The target is RNA 2',3'-cyclic phosphodiesterase from Bacillota.

Target sequence: MRLFIAITLSKEMKNALIAYMHQLKKQGVEGRYVPAQNLHMTLAFIGEYGDPDKVKRVIEQVPMPHFRLTLSEQGRFGNLLWAGVKGNQKLKTYVKELRTALQQNEIPFDHDHFVPHITLVRKSSAKKPYQAKLPRAEMVVEKVSLMKSEMRDGKVIYREL

Starting binder: MIKAKVRSEGDKLIVTYDGKEYELEVVKVEEKEGGTIAIYLRIDGKKFKLAKAEENVVAALASSVTTDGKLELTPAAAKALSKDVDIVIEEL

A model of the two together, with the target as the first chain:
């Protein structure tokens, strides 16, 4: 199973991001738009792993703080377009503790960089400049989810376990 | 693993290690499935991967892939790289 740990988004947060992606489409931004049901913020990527119940037990061992995620900025990493959140020390600390717990329990995970972001468009291109404004939105985070990634008919599908 | 420092200087990124300055190019940013990112660099003709940096520095470098032969820094990236900041790099 391809596994990752993520914050899933509230309906209001998804609606704000859909509106932002619609602005991008109207202005001719091309690319692979993330389907609304796939919008998320990844905290740790595990990859192929055979024991999701062990991962769930590790998640339960790490105290989950309550905090707000607030949409704050938009940007790009090369041709990857994303929405960002206000800096949040509780989130940073939680991710470090989560990754430490994964390592202590011998669950392999990707040690590449965590930068809080919500991916919106992959392999983006635009023939002309565009102007789009990220709507204001926030949500309360009270849990994280263990996600399974599957490929079905050439499409990526995420399911909460 | 190599400890280094990076800053922006005009339209260039400058990395310092072993007492010498080089131009650093961010050549590729790869998003792993599920959202972690890997950042690939070229320094003095050699290929590197960013191994460790503070989150704002990672974001700044990830936002600094060259477009049309020119580096354009976002305001946030320019602020994050306005002075020398620590990075760890790994030669590939």
């Amino acid at each position: 199973m391809r596994l990752f740990i993520a914050i899933t988004l509230s309906k209001e947060m998804k609606n704000a991001l859909i509106a932002y992606m619609h602005q991008l489409k109207k202005q001719g931004v091309e690319g692979r738009y993330v389907p609304a049901q796939n919008l998320h913020m990844t905290l740790a990527f595990i990859g192929e792993y055979g024991d999701p119940d062990k991962v769930k037990r590790v998640i339960e061992q790490v105290p989950m703080p309550h905090f707000r995620l607030t949409l704050s900025e938009q940007g790009r990493f090369g041709n990857l377009l994303w929405a960002g959140v206000k800096g949040n020390q509780k989130l940073k600390t939680y991710v470090k503790e989560l990754r430490t717990a994964l390592q202590q329990n011998e669950i392999p995970f990707d040690h590449d960089h965590f930068v809080p972001h919500i991916t919106l468009v992959r392999k983006s291109s635009a023939k002309k400049p565009y102007q789009a404004k990220l709507p204001r939105a926030e949500m309360v985070v009270e849990k994280v989810s263990l996600m399974k990634s599957e490929m079905r008919d050439g499409k990526v599908i995420y399911r909460e376990l | 693993m190599i400890k280094a420092k990076v800053r922006s200087e005009g339209d260039k990124l400058i990395v310092t290690y072993d007492g010498k300055e080089y131009e650093l190019e961010v050549v590729k940013v790869e998003e792993k499935e599920g959202g972690t990112i890997a950042i690939y660099l070229r320094i003095d003709g050699k290929k590197f991967k960013l191994a460790k940096a503070e989150e704002n520095v990672v974001a700044a470098l990830a936002s600094s892939v060259t477009t049309d032969g020119k580096l354009e820094l976002t305001p946030a990236a320019a602020k994050a790289l306005s002075k020398d900041v620590d990075i760890v790099i790994e030669e590939l």

Nothing here is measured: all structures and outcomes are computed predictions.

## Design 1: Ser63Gln

Following Ser63Gln, the binder is predicted to hold the target about as tightly as before. Ser63, in the binder's helix, only grazes the target, while the longer glutamine rests against target Phe77 and Trp82. The added contact brings no clear benefit, so the starting sequence remains the working design.

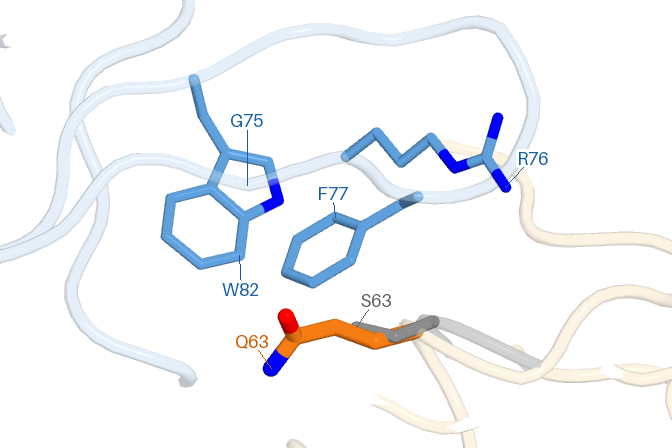
Ser63Gln, with the old side chain in gray, the new one in orange, and target residues including Arg76, Phe77 and Trp82 in blue. Here and below, any dashes link polar atoms that lie close in one sampled model; the description keeps to bonds found in a majority of the models.

## Design 2: Gly34Ser

For the binder carrying Gly34Ser, predicted association is on par with the working design. This loop glycine hydrogen-bonds through its backbone to target Thr42. Serine keeps that bond, adds one to target His40 and touches target Phe4, Thr42 and Phe45. The contacts don't explain the lack of gain, and Gly34 stays.

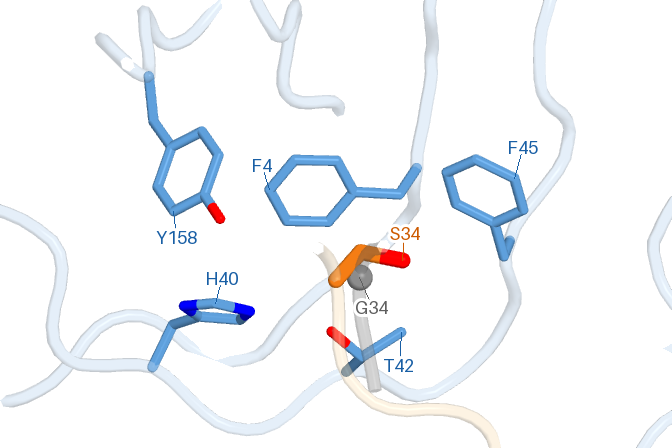
Gly34Ser beside target Phe4, His40, Thr42 and Phe45.

## Design 3: Glu33Phe/Lys52Asn

The outcome of Glu33Phe/Lys52Asn is a predicted gain in binding. In the binder's loop, Glu33 forms a salt bridge with target Arg2, hydrogen-bonds to Ser149 and touches Phe45. Phenylalanine trades those polar links for packing against target Arg2, Phe4, Phe45, Ser149 and Tyr158. Its backbone bonds to target His40 and Thr42, while binder Gly34 lets go of the latter.

A ring plausibly suits this aromatic patch, and binder position 52 only brushes target His113 either way, but this design cannot separate the two mutations. Both are carried forward.

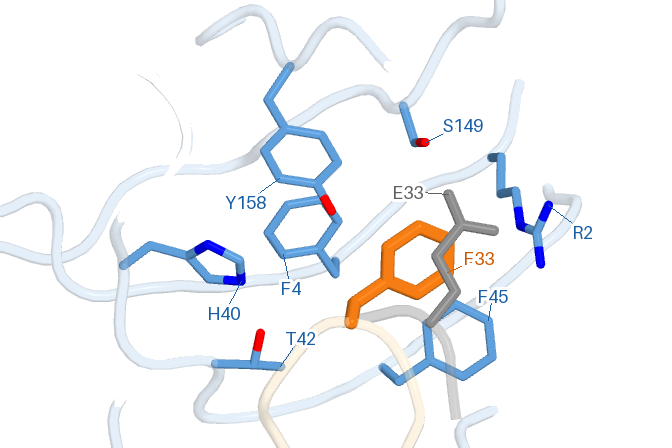
Glu33Phe among target Arg2, Phe4, Phe45, Ser149 and Tyr158.

## Design 4: Leu50Phe

With Leu50Phe, modelled binding is weaker than in the working design. Both residues at this strand position lie against target His113 and make a backbone hydrogen bond to it. Elsewhere, binder Lys32 leaves target Phe45, and the loop swaps a bond to target His40 for one to Thr42. The bulkier ring may shift how the binder sits. Leu50 stays.

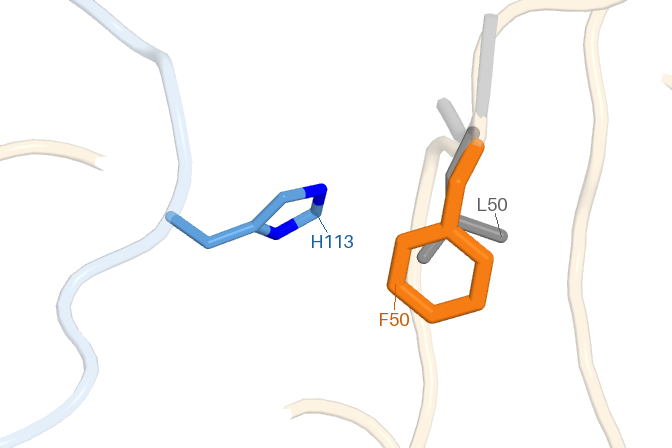
Leu50Phe next to target His113.

## Design 5: Glu31Phe/Lys32Gln

Glu31Phe/Lys32Gln is predicted to give a far worse binder. On the strand leading into the loop, binder Glu31 hydrogen-bonds to target His117 and Thr119 and pairs with Arg122, while binder Lys32 pairs with target Asp110. The variant cannot be placed reliably, so its contacts are unknown. Removing both charges is a likely cause, though neither mutation can be blamed alone. Both are dropped.

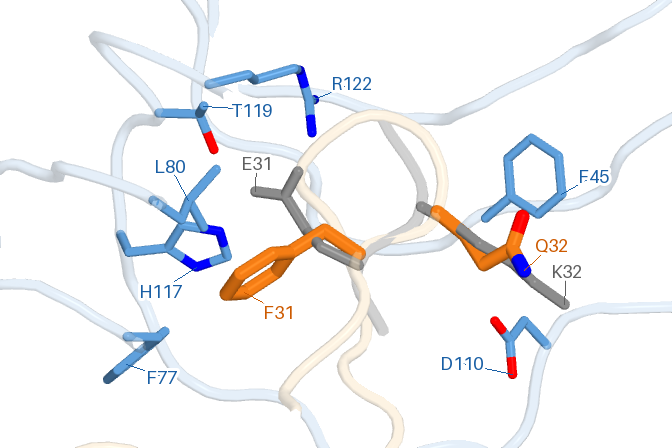
Glu31Phe/Lys32Gln with target Asp110, His117, Thr119 and Arg122.

## Design 6: Ala38Tyr

The Ala38Tyr variant is expected to bind much worse. The small strand alanine sits against target Asp112. Tyrosine instead hydrogen-bonds to target Asp110, which loses its salt bridge to binder Lys32, and binder Thr36 comes away from target His113. The ring probably crowds a closely fitted region, so Ala38 is kept.

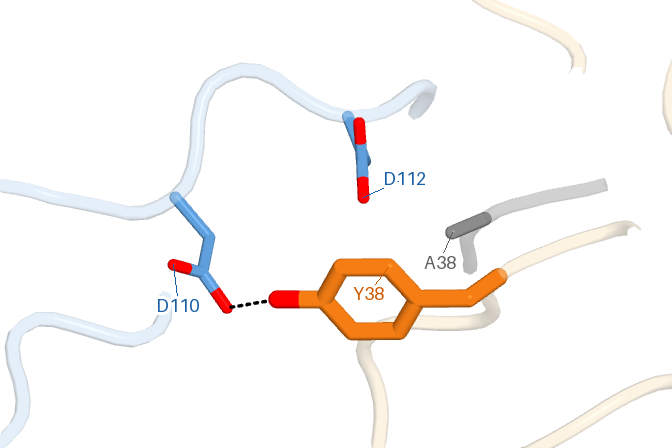
Ala38Tyr near target Asp110 and Asp112.

## Design 7: Glu31Asp/Glu55Arg

Following Glu31Asp/Glu55Arg, the binder is predicted to bind less tightly. Aspartate keeps the hydrogen bonds to target His117 and Thr119 but loses the salt bridge to Arg122, presumably because it is shorter. In the binder's helix, Arg55 replaces a salt bridge to target Lys92 with a nearby like charge. Either change could hurt, and neither is kept.

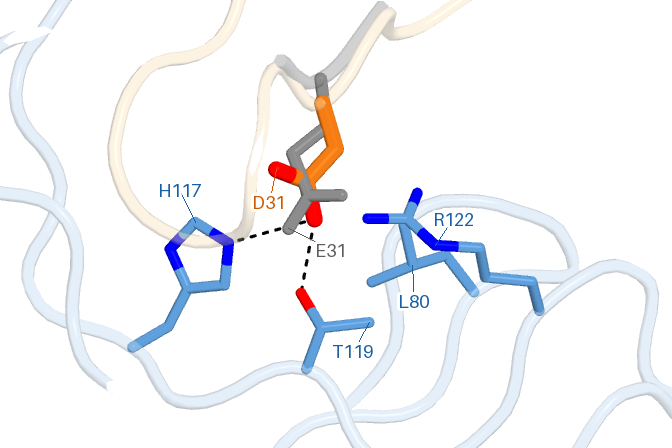
Glu31Asp with target Leu80, His117, Thr119 and Arg122.

## Design 8: Thr36Gln

With Thr36Gln, computed association roughly matches the working design. The strand threonine hydrogen-bonds to target Asp110, whereas glutamine reaches target Arg99 and lies along Asp110 and Asp112. Binder Lys32 also loses its salt bridge to target Asp110. Gains and losses seem to cancel, and Thr36 stays.

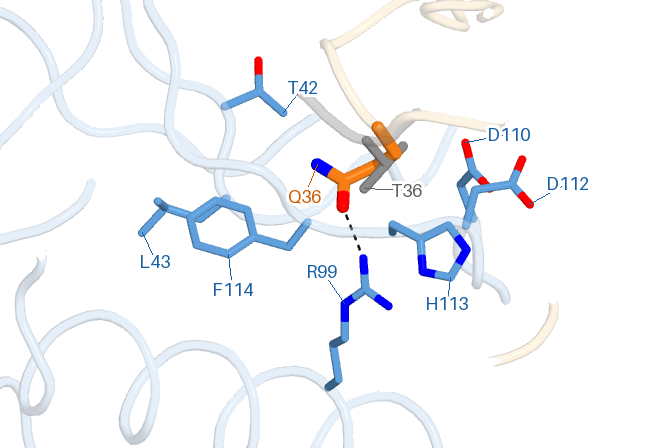
Thr36Gln among target Arg99, Asp110, Asp112 and His113.

## Design 9: Phe33Asn

The outcome of Phe33Asn is a large predicted loss of binding. No dependable structure of the complex emerges. A small polar amide probably cannot replace the ring's packing against target Phe4, Phe45 and Tyr158. The working design keeps Phe33.

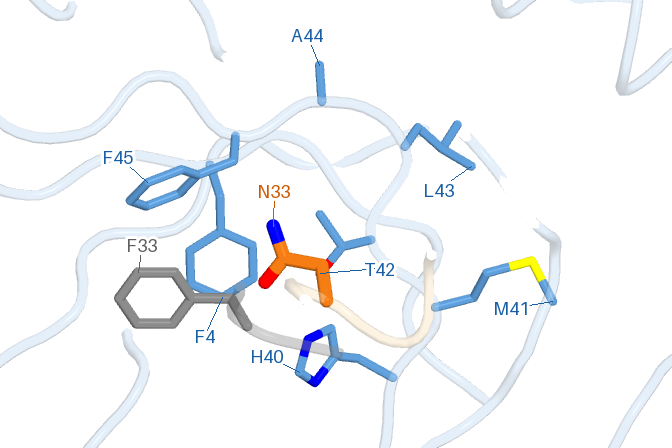
Phe33Asn, overlaid on the working design's pose, near target Phe4, His40, Thr42 and Phe45.

## Design 10: Lys32Trp

With Lys32Trp, modelled binding is far weaker than in the working design. Tryptophan still touches target Phe45 but cannot form lysine's salt bridge with target Asp110. Design 8 loses that bridge without clear cost, so the indole's bulk or the complete removal of the positive charge probably matters too. Lys32 stays.

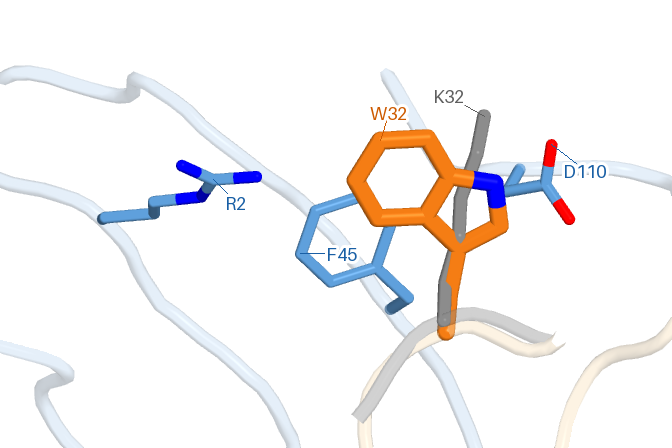
Lys32Trp beside target Arg2, Phe45 and Asp110.

## Design 11: Val58Ala

Val58Ala is predicted to give a better binder. Either residue at this helix position touches target His113. With alanine, binder Ala59 meets target Val115, and binder Glu55 gives up its salt bridge to target Lys92 and rests against Pro116. The smaller side chain may let the helix settle more comfortably on this target loop. Ala58 joins the working design.

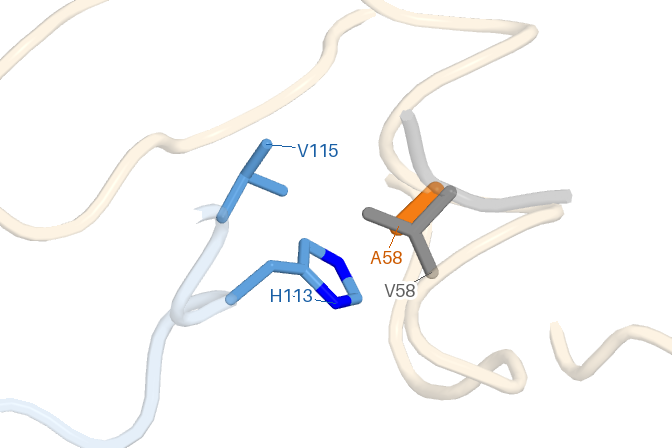
Val58Ala next to target His113 and Val115.

## Design 12: Ser63Gln

The Ser63Gln variant of the updated working design is expected to bind about as well. As in Design 1, glutamine turns a glancing contact into packing against target Phe77 and Trp82, again without clear benefit. Ser63 stays.

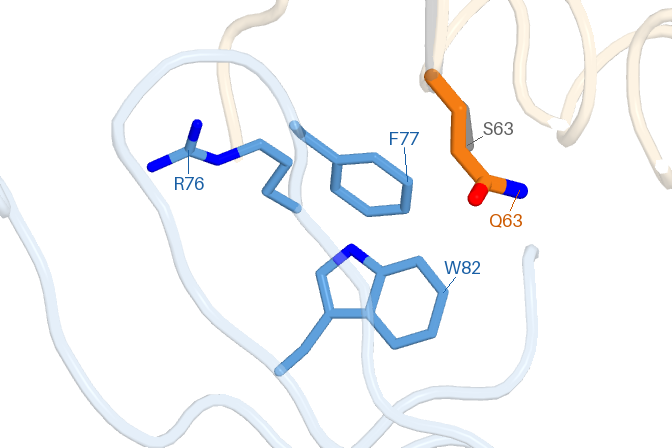
Ser63Gln with target Arg76, Phe77 and Trp82.

## Design 13: Glu31Pro/Ala53Ser

Following Glu31Pro/Ala53Ser, predicted binding is far weaker, and the binder's placement is uncertain. Proline cannot supply glutamate's links to target His117, Thr119 and Arg122, and it tends to disrupt strands. Binder Ala53, in a loop, hardly reaches target His113. That makes proline the likelier cause, though it is not tested alone. Neither mutation is kept.

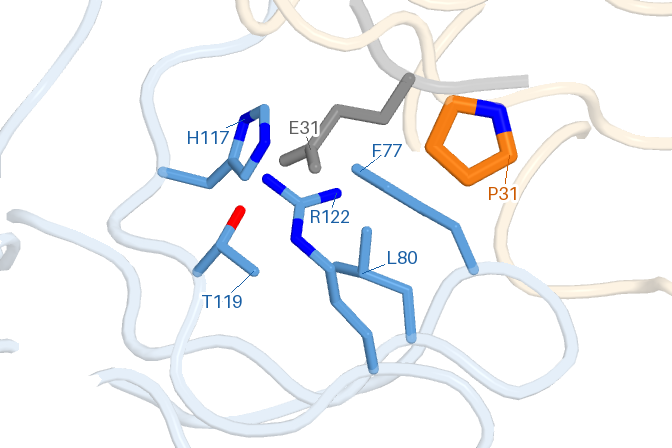
Glu31Pro with target Leu80, His117, Thr119 and Arg122.

## Design 14: Asn52Lys

For the binder carrying Asn52Lys, predicted association is on par with the working design. Both residues at this strand position only skim target His113. Since this reverses half of Design 3 with little effect, Glu33Phe probably accounts for that earlier gain. Asn52 stays.

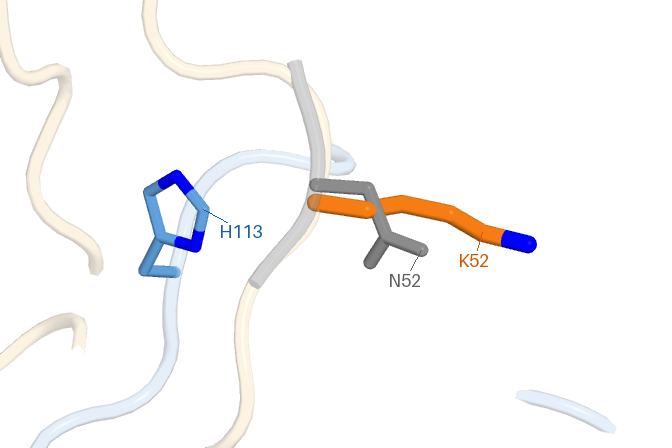
Asn52Lys near target His113.

## Design 15: Leu71Gln

The outcome of Leu71Gln is a computed gain in binding. Neither residue at this loop position makes a lasting contact with the target. Elsewhere, binder Val65 shifts from target Gly78 to Phe77, and binder Glu31 loses packing against target His117 while keeping the hydrogen bond. These small changes don't clearly explain the result. Gln71 is carried forward.

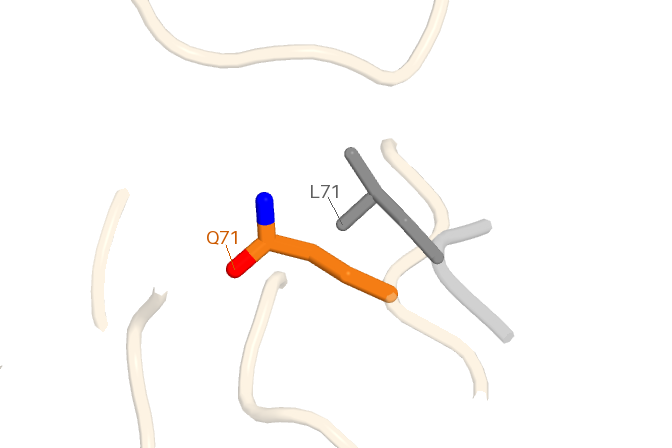
Leu71Gln, with no target residue close enough to show.

## Design 16: Phe33Tyr/Gly35Thr

With Phe33Tyr/Gly35Thr, modelled binding is much weaker, and no trustworthy arrangement of the complex is found. Tyrosine adds a hydroxyl to a ring that sits against target Arg2, Phe4, Phe45 and Ser149. Threonine adds a branched side chain where the strand glycine passes target Thr42 and His117. Either might crowd the site, but their effects can't be separated. Both are dropped.

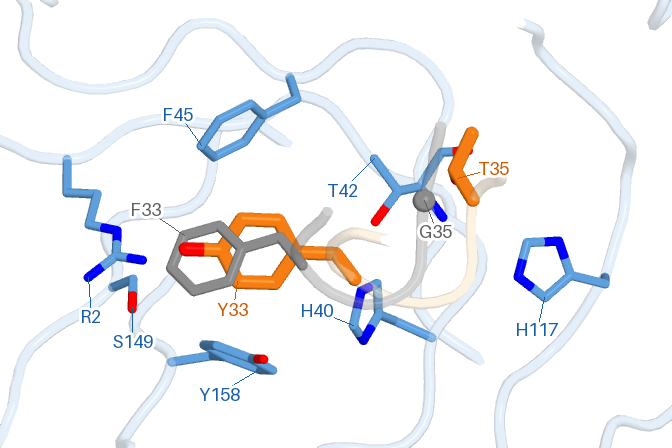
Phe33Tyr/Gly35Thr, overlaid on the working design's pose, with target Arg2, Thr42, Phe45, His117 and Ser149.

## What the predictions favor

The best design overall is Design 15, which carries Glu33Phe/Lys52Asn/Val58Ala/Leu71Gln. It is predicted to bind far better than the start, with a confidently modelled interface.

Final binder: MIKAKVRSEGDKLIVTYDGKEYELEVVKVEEKFGGTIAIYLRIDGKKFKLANAEENVAAALASSVTTDGKQELTPAAAKALSKDVDIVIEEL

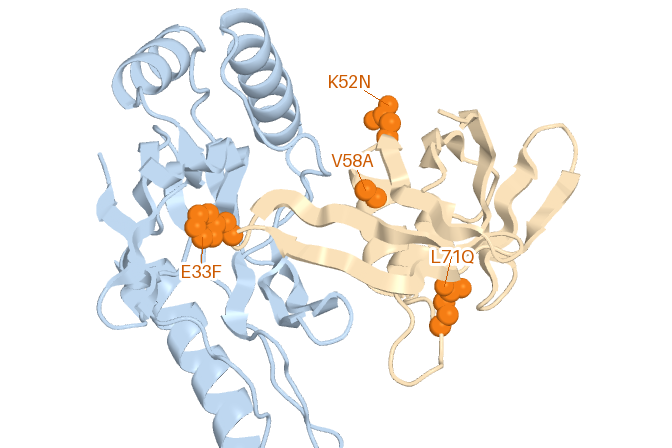
The final complex, with the target in pale blue, the binder in pale orange and side chains that differ from the start as orange spheres.

The predictions favor an interface built around binder positions 31 to 33. Glutamate suits 31, where it reaches target His117, Thr119 and Arg122. Lysine suits 32, opposite target Asp110 and Asp112, and phenylalanine suits 33, against target Phe4 and Phe45.

The target's loop from Asp110 to Pro116 provides much of the remaining contact. Binder Ile37 and Leu50 make backbone hydrogen bonds to target His113, binder Thr36 bonds to target Asp110, and binder Lys49 pairs with target Asp112. Alanine is favored over the larger residues tried at binder positions 38 and 58. Nearby, the binder's nonpolar Val29, Ile37, Ala62 and Val65 cover target Phe77. Glutamine is favored at binder position 71, for reasons that remain unclear.

Extra contacts at binder positions 34 and 63 bring no clear predicted gain. The predictions argue against large aromatics at 32, 38 and 50 and a small polar residue at 33. On the weaker evidence of paired mutations, they also discourage replacing binder Glu31, placing a positive charge beside target Lys92, or enlarging binder positions 33 and 35 together.